# Side-chain swaps in a nanobody against the ATP synthase epsilon chain

The target is the epsilon chain of ATP synthase from Proteiniclasticum sp. QWL-01, a subunit of the enzyme's central stalk. Its site lies mostly on strands, where hydrophobic side chains sit beside charged ones, with loops completing the surface.

Target sequence: MHLKIVTMEQTLWDEEILSIQAESPTGQFVILSHHAPLIAMTIPSPTVLTLADRQKKILYTGDGILRVLNNEVIFITDQAEWKEALDATGIRAQLATVERELTSPGAPTHLKEEKIRLTAQLKTALLPE

Starting nanobody (VHH), 118 residues: QVQLVETGGGLVQPGGSLKLSCAASGSTSGILLYGWYRQAPGKQRELVATMAFDGSTDSEDSVKGRFTISRDNAKNTVYLQMNSLKPEDTAVYYCNAIKFSRGLTSYWGQGTQVTVSS

Computed backbone of the complex, before any changes:
């Protein structure tokens, strides 16, 4: 099936795949060829592509929409980053800082969203291939 | 907030045509995906066609070649041109918009009835 992954700034993927694994608020799901029509909301999480040669490509994706129609998938997400471009050491340091600040009274409200993002990015960076 | 209003439904004979309109108003910046859905009596609502923010379109196999989704950016309006209508196309047609702002929010119109009958 054909997959396109886009953000407002760029197209990250526009090629054929065997499957895509993503995560909705209700759990992980997998799309295979000839899947019924679907629109799914996605949350910050690892996204796993399986290619025709059975190689996997792994990326972080943020909040988004995954639409399946006519054996074509479009994944629109607010942020996406390939696993290889994620700095696990830097992400751990940022996450430690955010977690420390969240224990303080009056912590800025955006820190909860930052923790969610950094946690998902770290999980993506650490996934085995 | 986004408001969606569908117009253009009605009674039409088999083989006829209709053009549905979905006018979007309110805070329409950040809409990522427009969709047309339909629901026949006693059936689940089903996806008919979509248009993404980048202009990509697609439609369900049973309507492909007969139905065309399009947009007028100046009017914030999405259309569904329906040709070669069949009795099985009889349904309430709904417009949907998915917007990103502080998360993803889905907005629905009230629907417009399409009846294909002799």
């Amino acid at each position: 099936m054909h997959l396109k992954i886009v953000t407002m700034e760029q197209t990250l993927w526009d090629e054929e795949i065997l499957s895509i694994q993503a995560e909705s608020p209700t759990g992980q799901f997998v799309i295979l060829s000839h899947h019924a029509p679907l629109i799914a909301m996605t949350i910050p999480s690892p996204t796993v592509l399986t290619l025709a040669d059975r190689q996997k490509k792994i990326l972080y994706t943020g909040d988004g929409i995954l639409r399946v129609l006519n054996n074509e998938v479009i994944f629109i997400t607010d942020q996406a980053e390939w696993k290889e471009a994620l700095d696990a050491t830097g992400i751990r340091a940022q996450l430690a800082t955010v977690e420390r600040e969240l224990t303080s009274p009056g912590a800025p409200t955006h820190l909860k969203e930052e923790k969610i993002r950094l946690t998902a990015q770290l999980k993506t960076a650490l996934l085995p291939e | 907030q986004v408001q969606l209003v569908e117009t253009g439904g009605g009674l039409v004979q088999p083989g006829g045509s209709l053009k549905l309109s979905c006018a979007a108003s309110g805070s329409t910046s950040g809409i990522l995906l427009y969709g047309w859905y339909r629901q026949a009596p006693g059936k689940q609502r089903e996806l008919v066609a979509t248009m993404a923010f980048d202009g990509s379109t697609d439609s369900e196999d049973s309507v492909k070649g007969r139905f065309t989704i399009s947009r007028d950016n100046a009017k914030n309006t999405v259309y569904l041109q329906m040709n070669s209508l069949k009795p099985e196309d009889t349904a309430v047609y709904y417009c949907n918009a998915i917007k990103f702002s502080r998360g993803l929010t889905s907005y629905w119109g009230q629907g417009t009835q399409v009846t294909v009958s002799s």

All structures and binding effects described here are computational predictions, with no experimental measurement behind them. Residues are numbered sequentially along each chain, not by an antibody scheme. Every swap is in the nanobody, and each design is compared with the template, the best design up to that point.

## Design 1: F53R

Swapping F53R in CDR2 makes the modelled interaction much weaker. In the template, the phenylalanine ring rests on target V6, M8 and I76. With arginine, no reliable binding pose emerges, so new contacts cannot be described. A flexible, charged side chain probably suits this hydrophobic patch poorly. The starting nanobody remains the template.

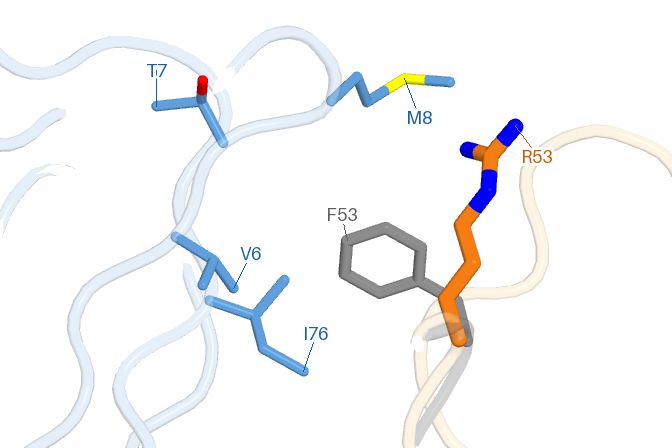
F53R near target V6, T7, M8 and I76, with the old side chain in gray, the new one in orange and target residues in blue. These views use one predicted model apiece and draw its polar contacts as dashes; some don't hold up in repeat predictions, and the text doesn't count them.

## Design 2: T50D and I98T

With T50D in CDR2 and I98T in CDR3, the modelled interaction gets weaker. Aspartate trades the threonine's hydrogen bond to target R67 for a salt bridge. At 98, isoleucine lies against target M41 and I65, whereas threonine only grazes I65. Nanobody L33 and L47 also lose contact with target I65 and I39, respectively. Reduced hydrophobic packing may outweigh the new charge pair, but the swaps cannot be separated, and neither is kept.

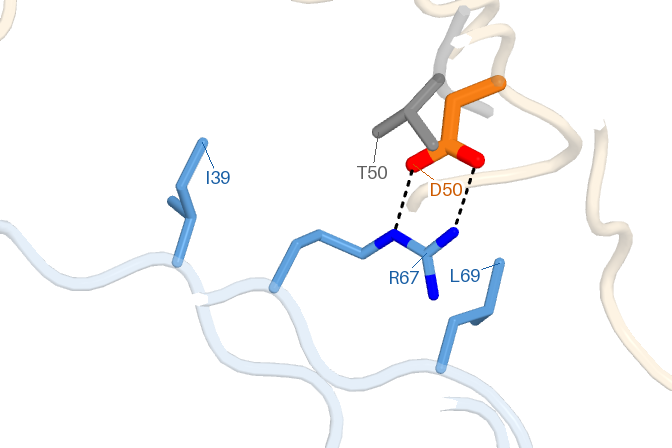
T50D with target I39, R67 and L69.

## Design 3: S59Q

The CDR2 swap S59Q leaves the modelled interaction essentially unchanged. Serine and glutamine both merely brush target L69 and N70, so the longer side chain finds no new partner. Nanobody I98 loses its contact with target M41 at no evident cost. The template keeps serine.

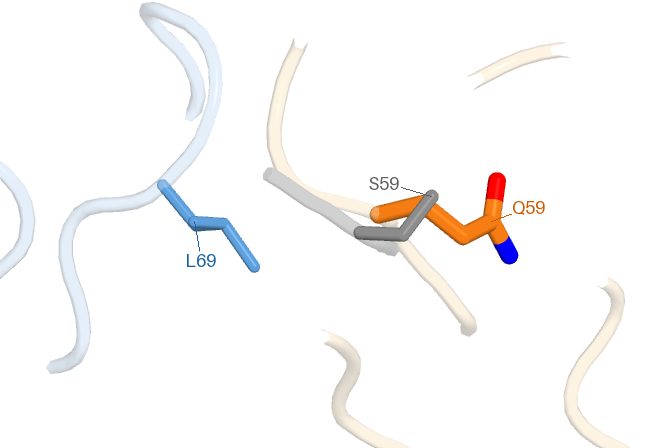
S59Q beside target L69.

## Design 4: F53I and D58I

The modelled interaction is far weaker when CDR2 carries both F53I and D58I. The swaps remove the ring covering target V6, M8 and I76, along with the aspartate's hydrogen bond to target N70. The variant cannot be placed on the target with confidence. Branched isoleucine may be a poor substitute for a flat ring, although either swap could be responsible. Both are dropped.

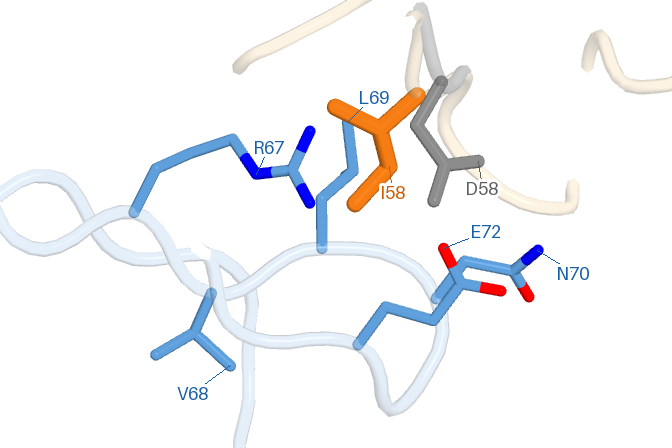
D58I, with the variant laid onto the template's pose, near target R67, L69, N70 and E72.

## Design 5: D58N and F100K

Combining D58N in CDR2 with F100K in CDR3 makes the modelled interaction stronger. Nanobody D58 hydrogen-bonds to target N70 but sits near the like charge of target E72. Neutral asparagine instead hydrogen-bonds to E72 and the backbone of L69, and packs against R67 and L69.

At 100, phenylalanine lies against the acidic target residues D63 and D78, while lysine forms a salt bridge with D78. Both swaps plausibly improve the charge match, though their shares are unknown. This design becomes the template.

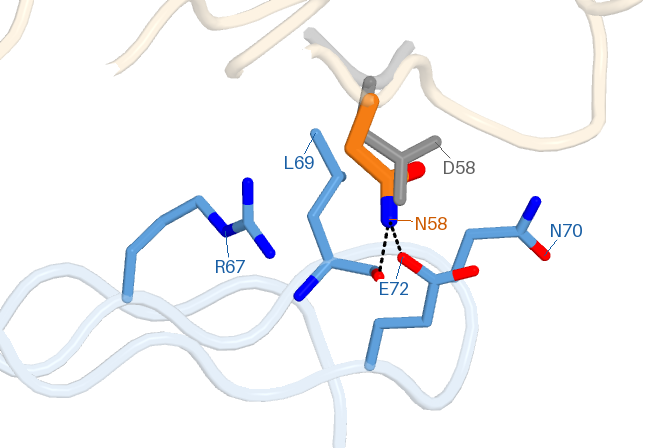
D58N among target R67, L69, N70 and E72.

## Design 6: S101A

S101A, in CDR3, makes no appreciable difference to the modelled interaction. Neither serine nor alanine holds a lasting contact with the target, so the hydroxyl appears to contribute little. The swap is not adopted.

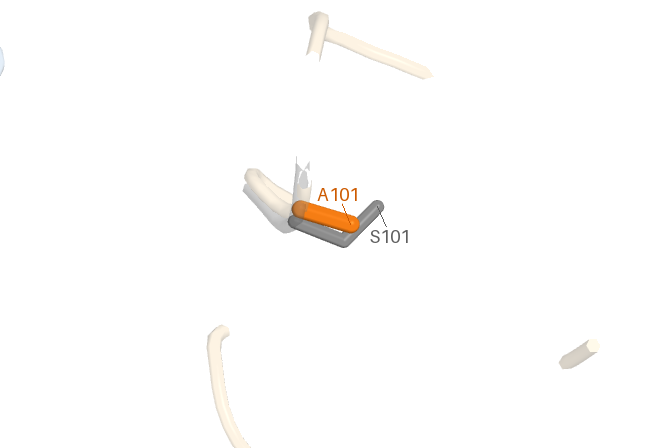
S101A, with no target residue close enough to be drawn.

## Design 7: S56D

The modelled interaction gets stronger with S56D in CDR2. Serine hardly reaches target K4 and I74. Aspartate packs against both and forms salt bridges with target K4 and R67. A carboxylate within reach of these basic side chains is the likely source of the gain. D56 joins N58 and K100 in the new template.

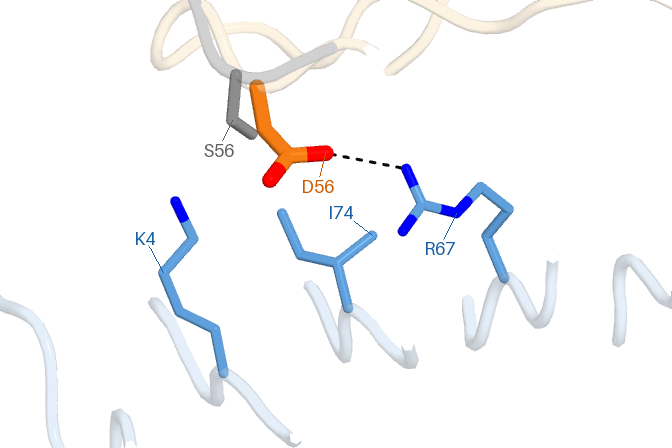
S56D with target K4, R67 and I74.

## Design 8: F53Y and N58V

After the CDR2 swaps F53Y and N58V, the modelled interaction is about as strong as before. Tyrosine preserves the ring's packing on target V6, M8 and I76 and adds a hydrogen bond to the backbone of target T7. Valine gives up the asparagine's hydrogen bonds but packs against target R67, L69 and E72. Each swap may be harmless, or a gain may cancel a loss. The template stands.

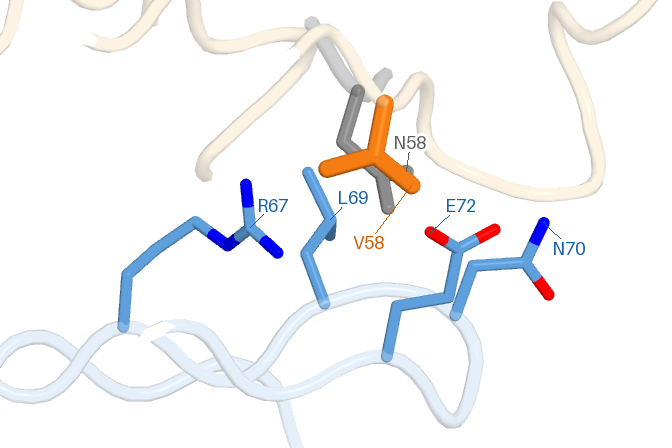
N58V beside target R67, L69, N70 and E72.

## Design 9: T50E

On its own, T50E in CDR2 greatly weakens the modelled interaction. Glutamate replaces the threonine's hydrogen bond to target R67 with a salt bridge. However, nanobody D56 loses its own bridge to R67 and its packing on target K4, and framework L47 leaves target I39, which nanobody I98 now touches.

The longer acid may compete with D56 and disturb nearby packing. Since the earlier T50D design also loses the L47 contact, this spot may accommodate charge poorly. Threonine stays.

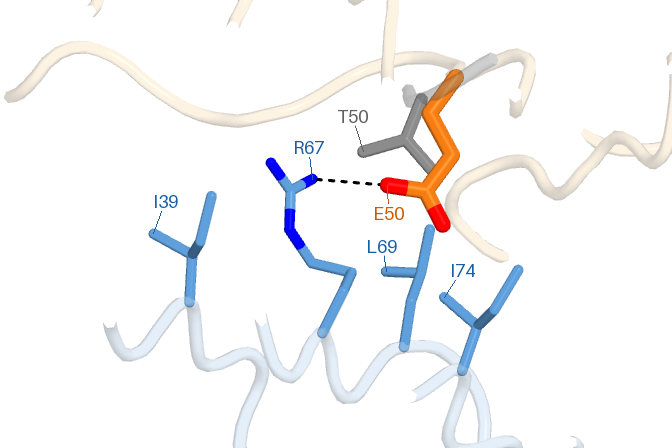
T50E with target I39, R67, L69 and I74.

## Design 10: S59V

With S59V in CDR2, the modelled interaction holds steady. Valine, like serine, only skims target L69 and N70. Together with the glutamine result, this suggests a tolerant position at the rim of the interface. The template is unchanged.

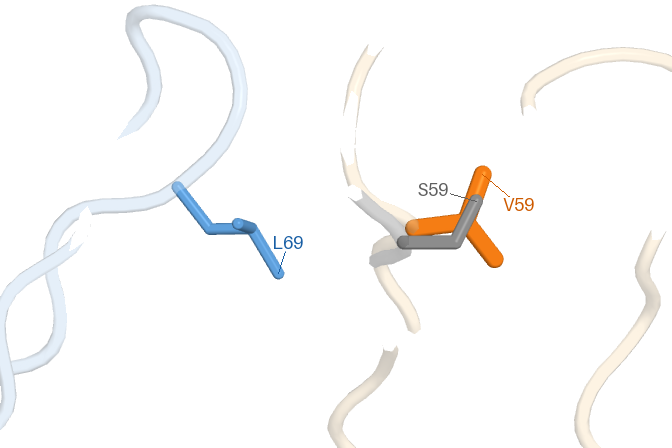
S59V next to target L69.

## Design 11: N58H and L104K

A much weaker modelled interaction follows N58H in CDR2 and L104K in CDR3. Histidine hydrogen-bonds to target R67 and E72 but lacks the asparagine's contacts with L69. Leucine at 104 nestles against target M41, G64 and I65, whereas lysine finds no stable partner. Nanobody D56 also loses its bridge to R67.

Losing the leucine's hydrophobic contact is a plausible cause, but the histidine may contribute too. Neither swap is carried forward.

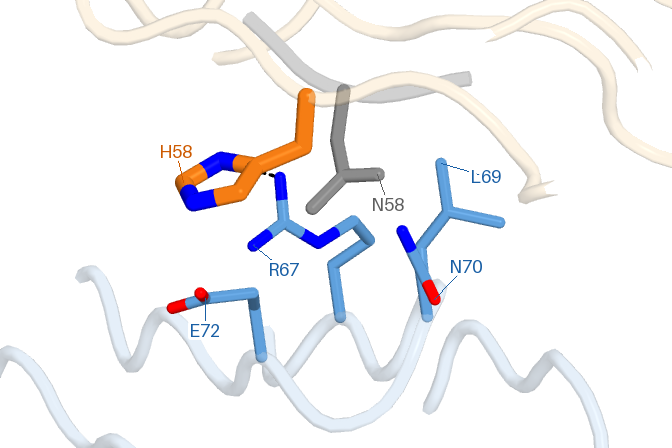
N58H among target R67, L69, N70 and E72.

## Design 12: F53L

F53L in CDR2 weakens the modelled interaction. Leucine still meets target I76 but no longer covers V6 and M8, and nanobody D56 stops packing against target K4. Hydrophobicity alone seems insufficient here, and the breadth of the ring probably matters. Phenylalanine is retained.

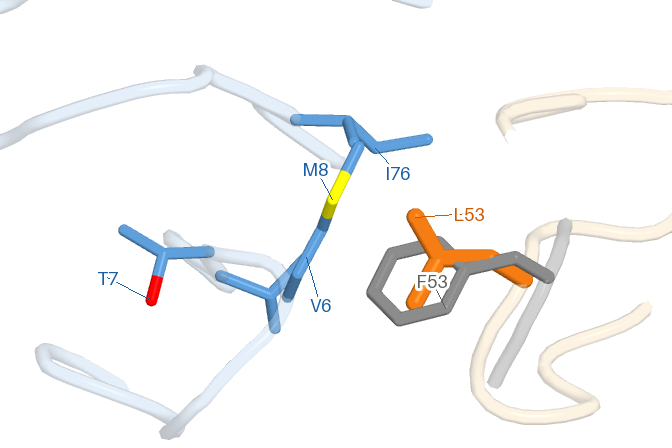
F53L near target V6, T7, M8 and I76.

## Design 13: T50K and L104H

Pairing T50K in CDR2 with L104H in CDR3 leaves the modelled interaction far weaker. No dependable pose is found, so only the old contacts can guide interpretation. Lysine would put a positive charge where threonine hydrogen-bonds to target R67. Histidine would put a polar ring where leucine fits against target M41, G64 and I65. Either could be disruptive, and both are discarded.

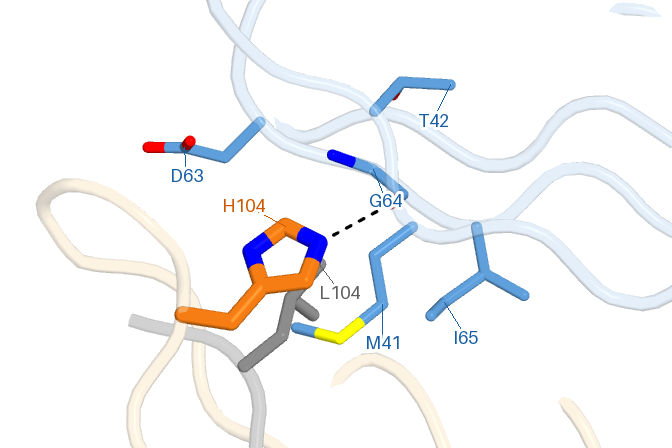
L104H near target M41, T42, D63, G64 and I65.

## Design 14: F53H and K100F

The modelled interaction gets weaker with F53H in CDR2 and the CDR3 reversion K100F. Histidine keeps contact with target M8 and I76 and hydrogen-bonds to the T7 backbone, but misses V6. Phenylalanine at 100 returns to target D63 and D78 without the lysine's salt bridge. The smaller ring at 53 and the lost charge pair could each account for the decline. The template is kept.

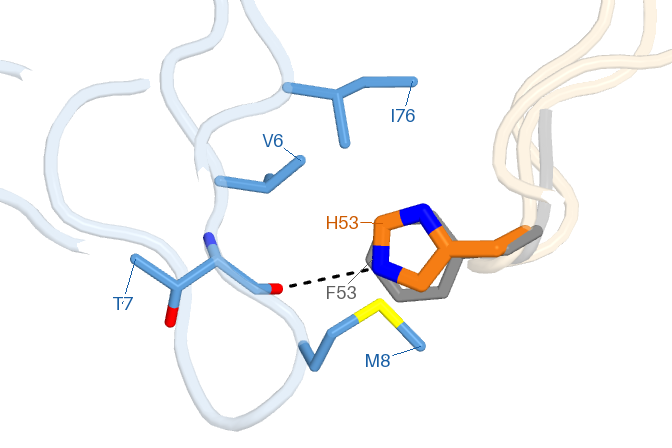
F53H with target V6, T7, M8 and I76.

## Design 15: L32I and D56S

L32I in CDR1, together with the CDR2 reversion D56S, gives a weaker modelled interaction. Isoleucine contacts target I65 and I76 just as leucine does. Serine at 56 forfeits the salt bridges to target K4 and R67, and nanobody I98 slips off target M41. Because S56D alone helps in design 7, its reversal probably explains the loss, though L32I is not tested separately. Neither swap is kept.

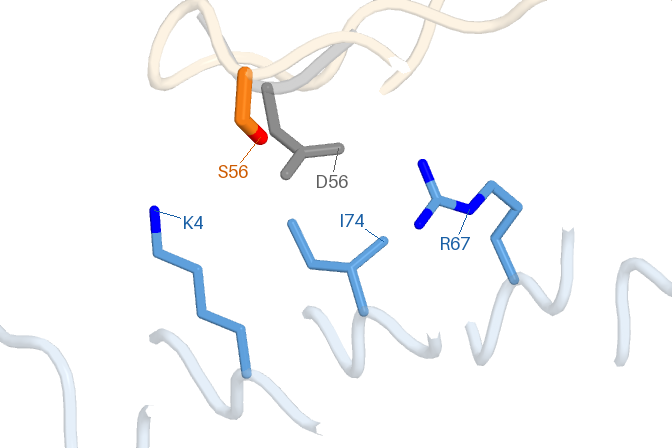
D56S beside target K4, R67 and I74.

## The final design

The best design overall is design 7, which carries S56D, D58N and F100K. Its modelled interaction is much stronger than that of the starting nanobody, and its interface is predicted with confidence.

Final sequence: QVQLVETGGGLVQPGGSLKLSCAASGSTSGILLYGWYRQAPGKQRELVATMAFDGDTNSEDSVKGRFTISRDNAKNTVYLQMNSLKPEDTAVYYCNAIKKSRGLTSYWGQGTQVTVSS

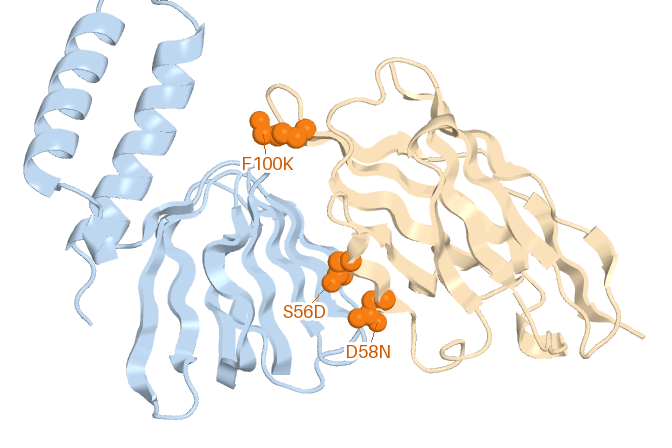
The final complex, with the target in pale blue, the nanobody in pale orange and side chains that differ from the start as orange spheres.

## What this target wants from a binder

The predictions favor hydrophobic packing combined with well-placed charges. Nanobody position 53 prefers a broad aromatic ring over target V6, M8 and I76: phenylalanine, or possibly tyrosine. Nanobody L32, L33, I98 and L104 gather around target I65, while framework L47 covers target P37, I39 and L69. These positions appear best left hydrophobic, although none is tested alone.

Among polar contacts, the clearest predicted gain is aspartate at nanobody 56, reaching target K4 and R67, alongside the existing bridge from nanobody D54 to K4. A neutral residue such as asparagine at 58, near target E72, and lysine at 100, opposite target D78, are favored as a pair. Position 50 does best with small, neutral threonine, while 59 and 101 tolerate the swaps tried.

The predictions argue against arginine or aliphatic residues at 53, charge at 50, and polar replacements at 98 or 104. A new salt bridge appears worthwhile only when it preserves the contacts around it.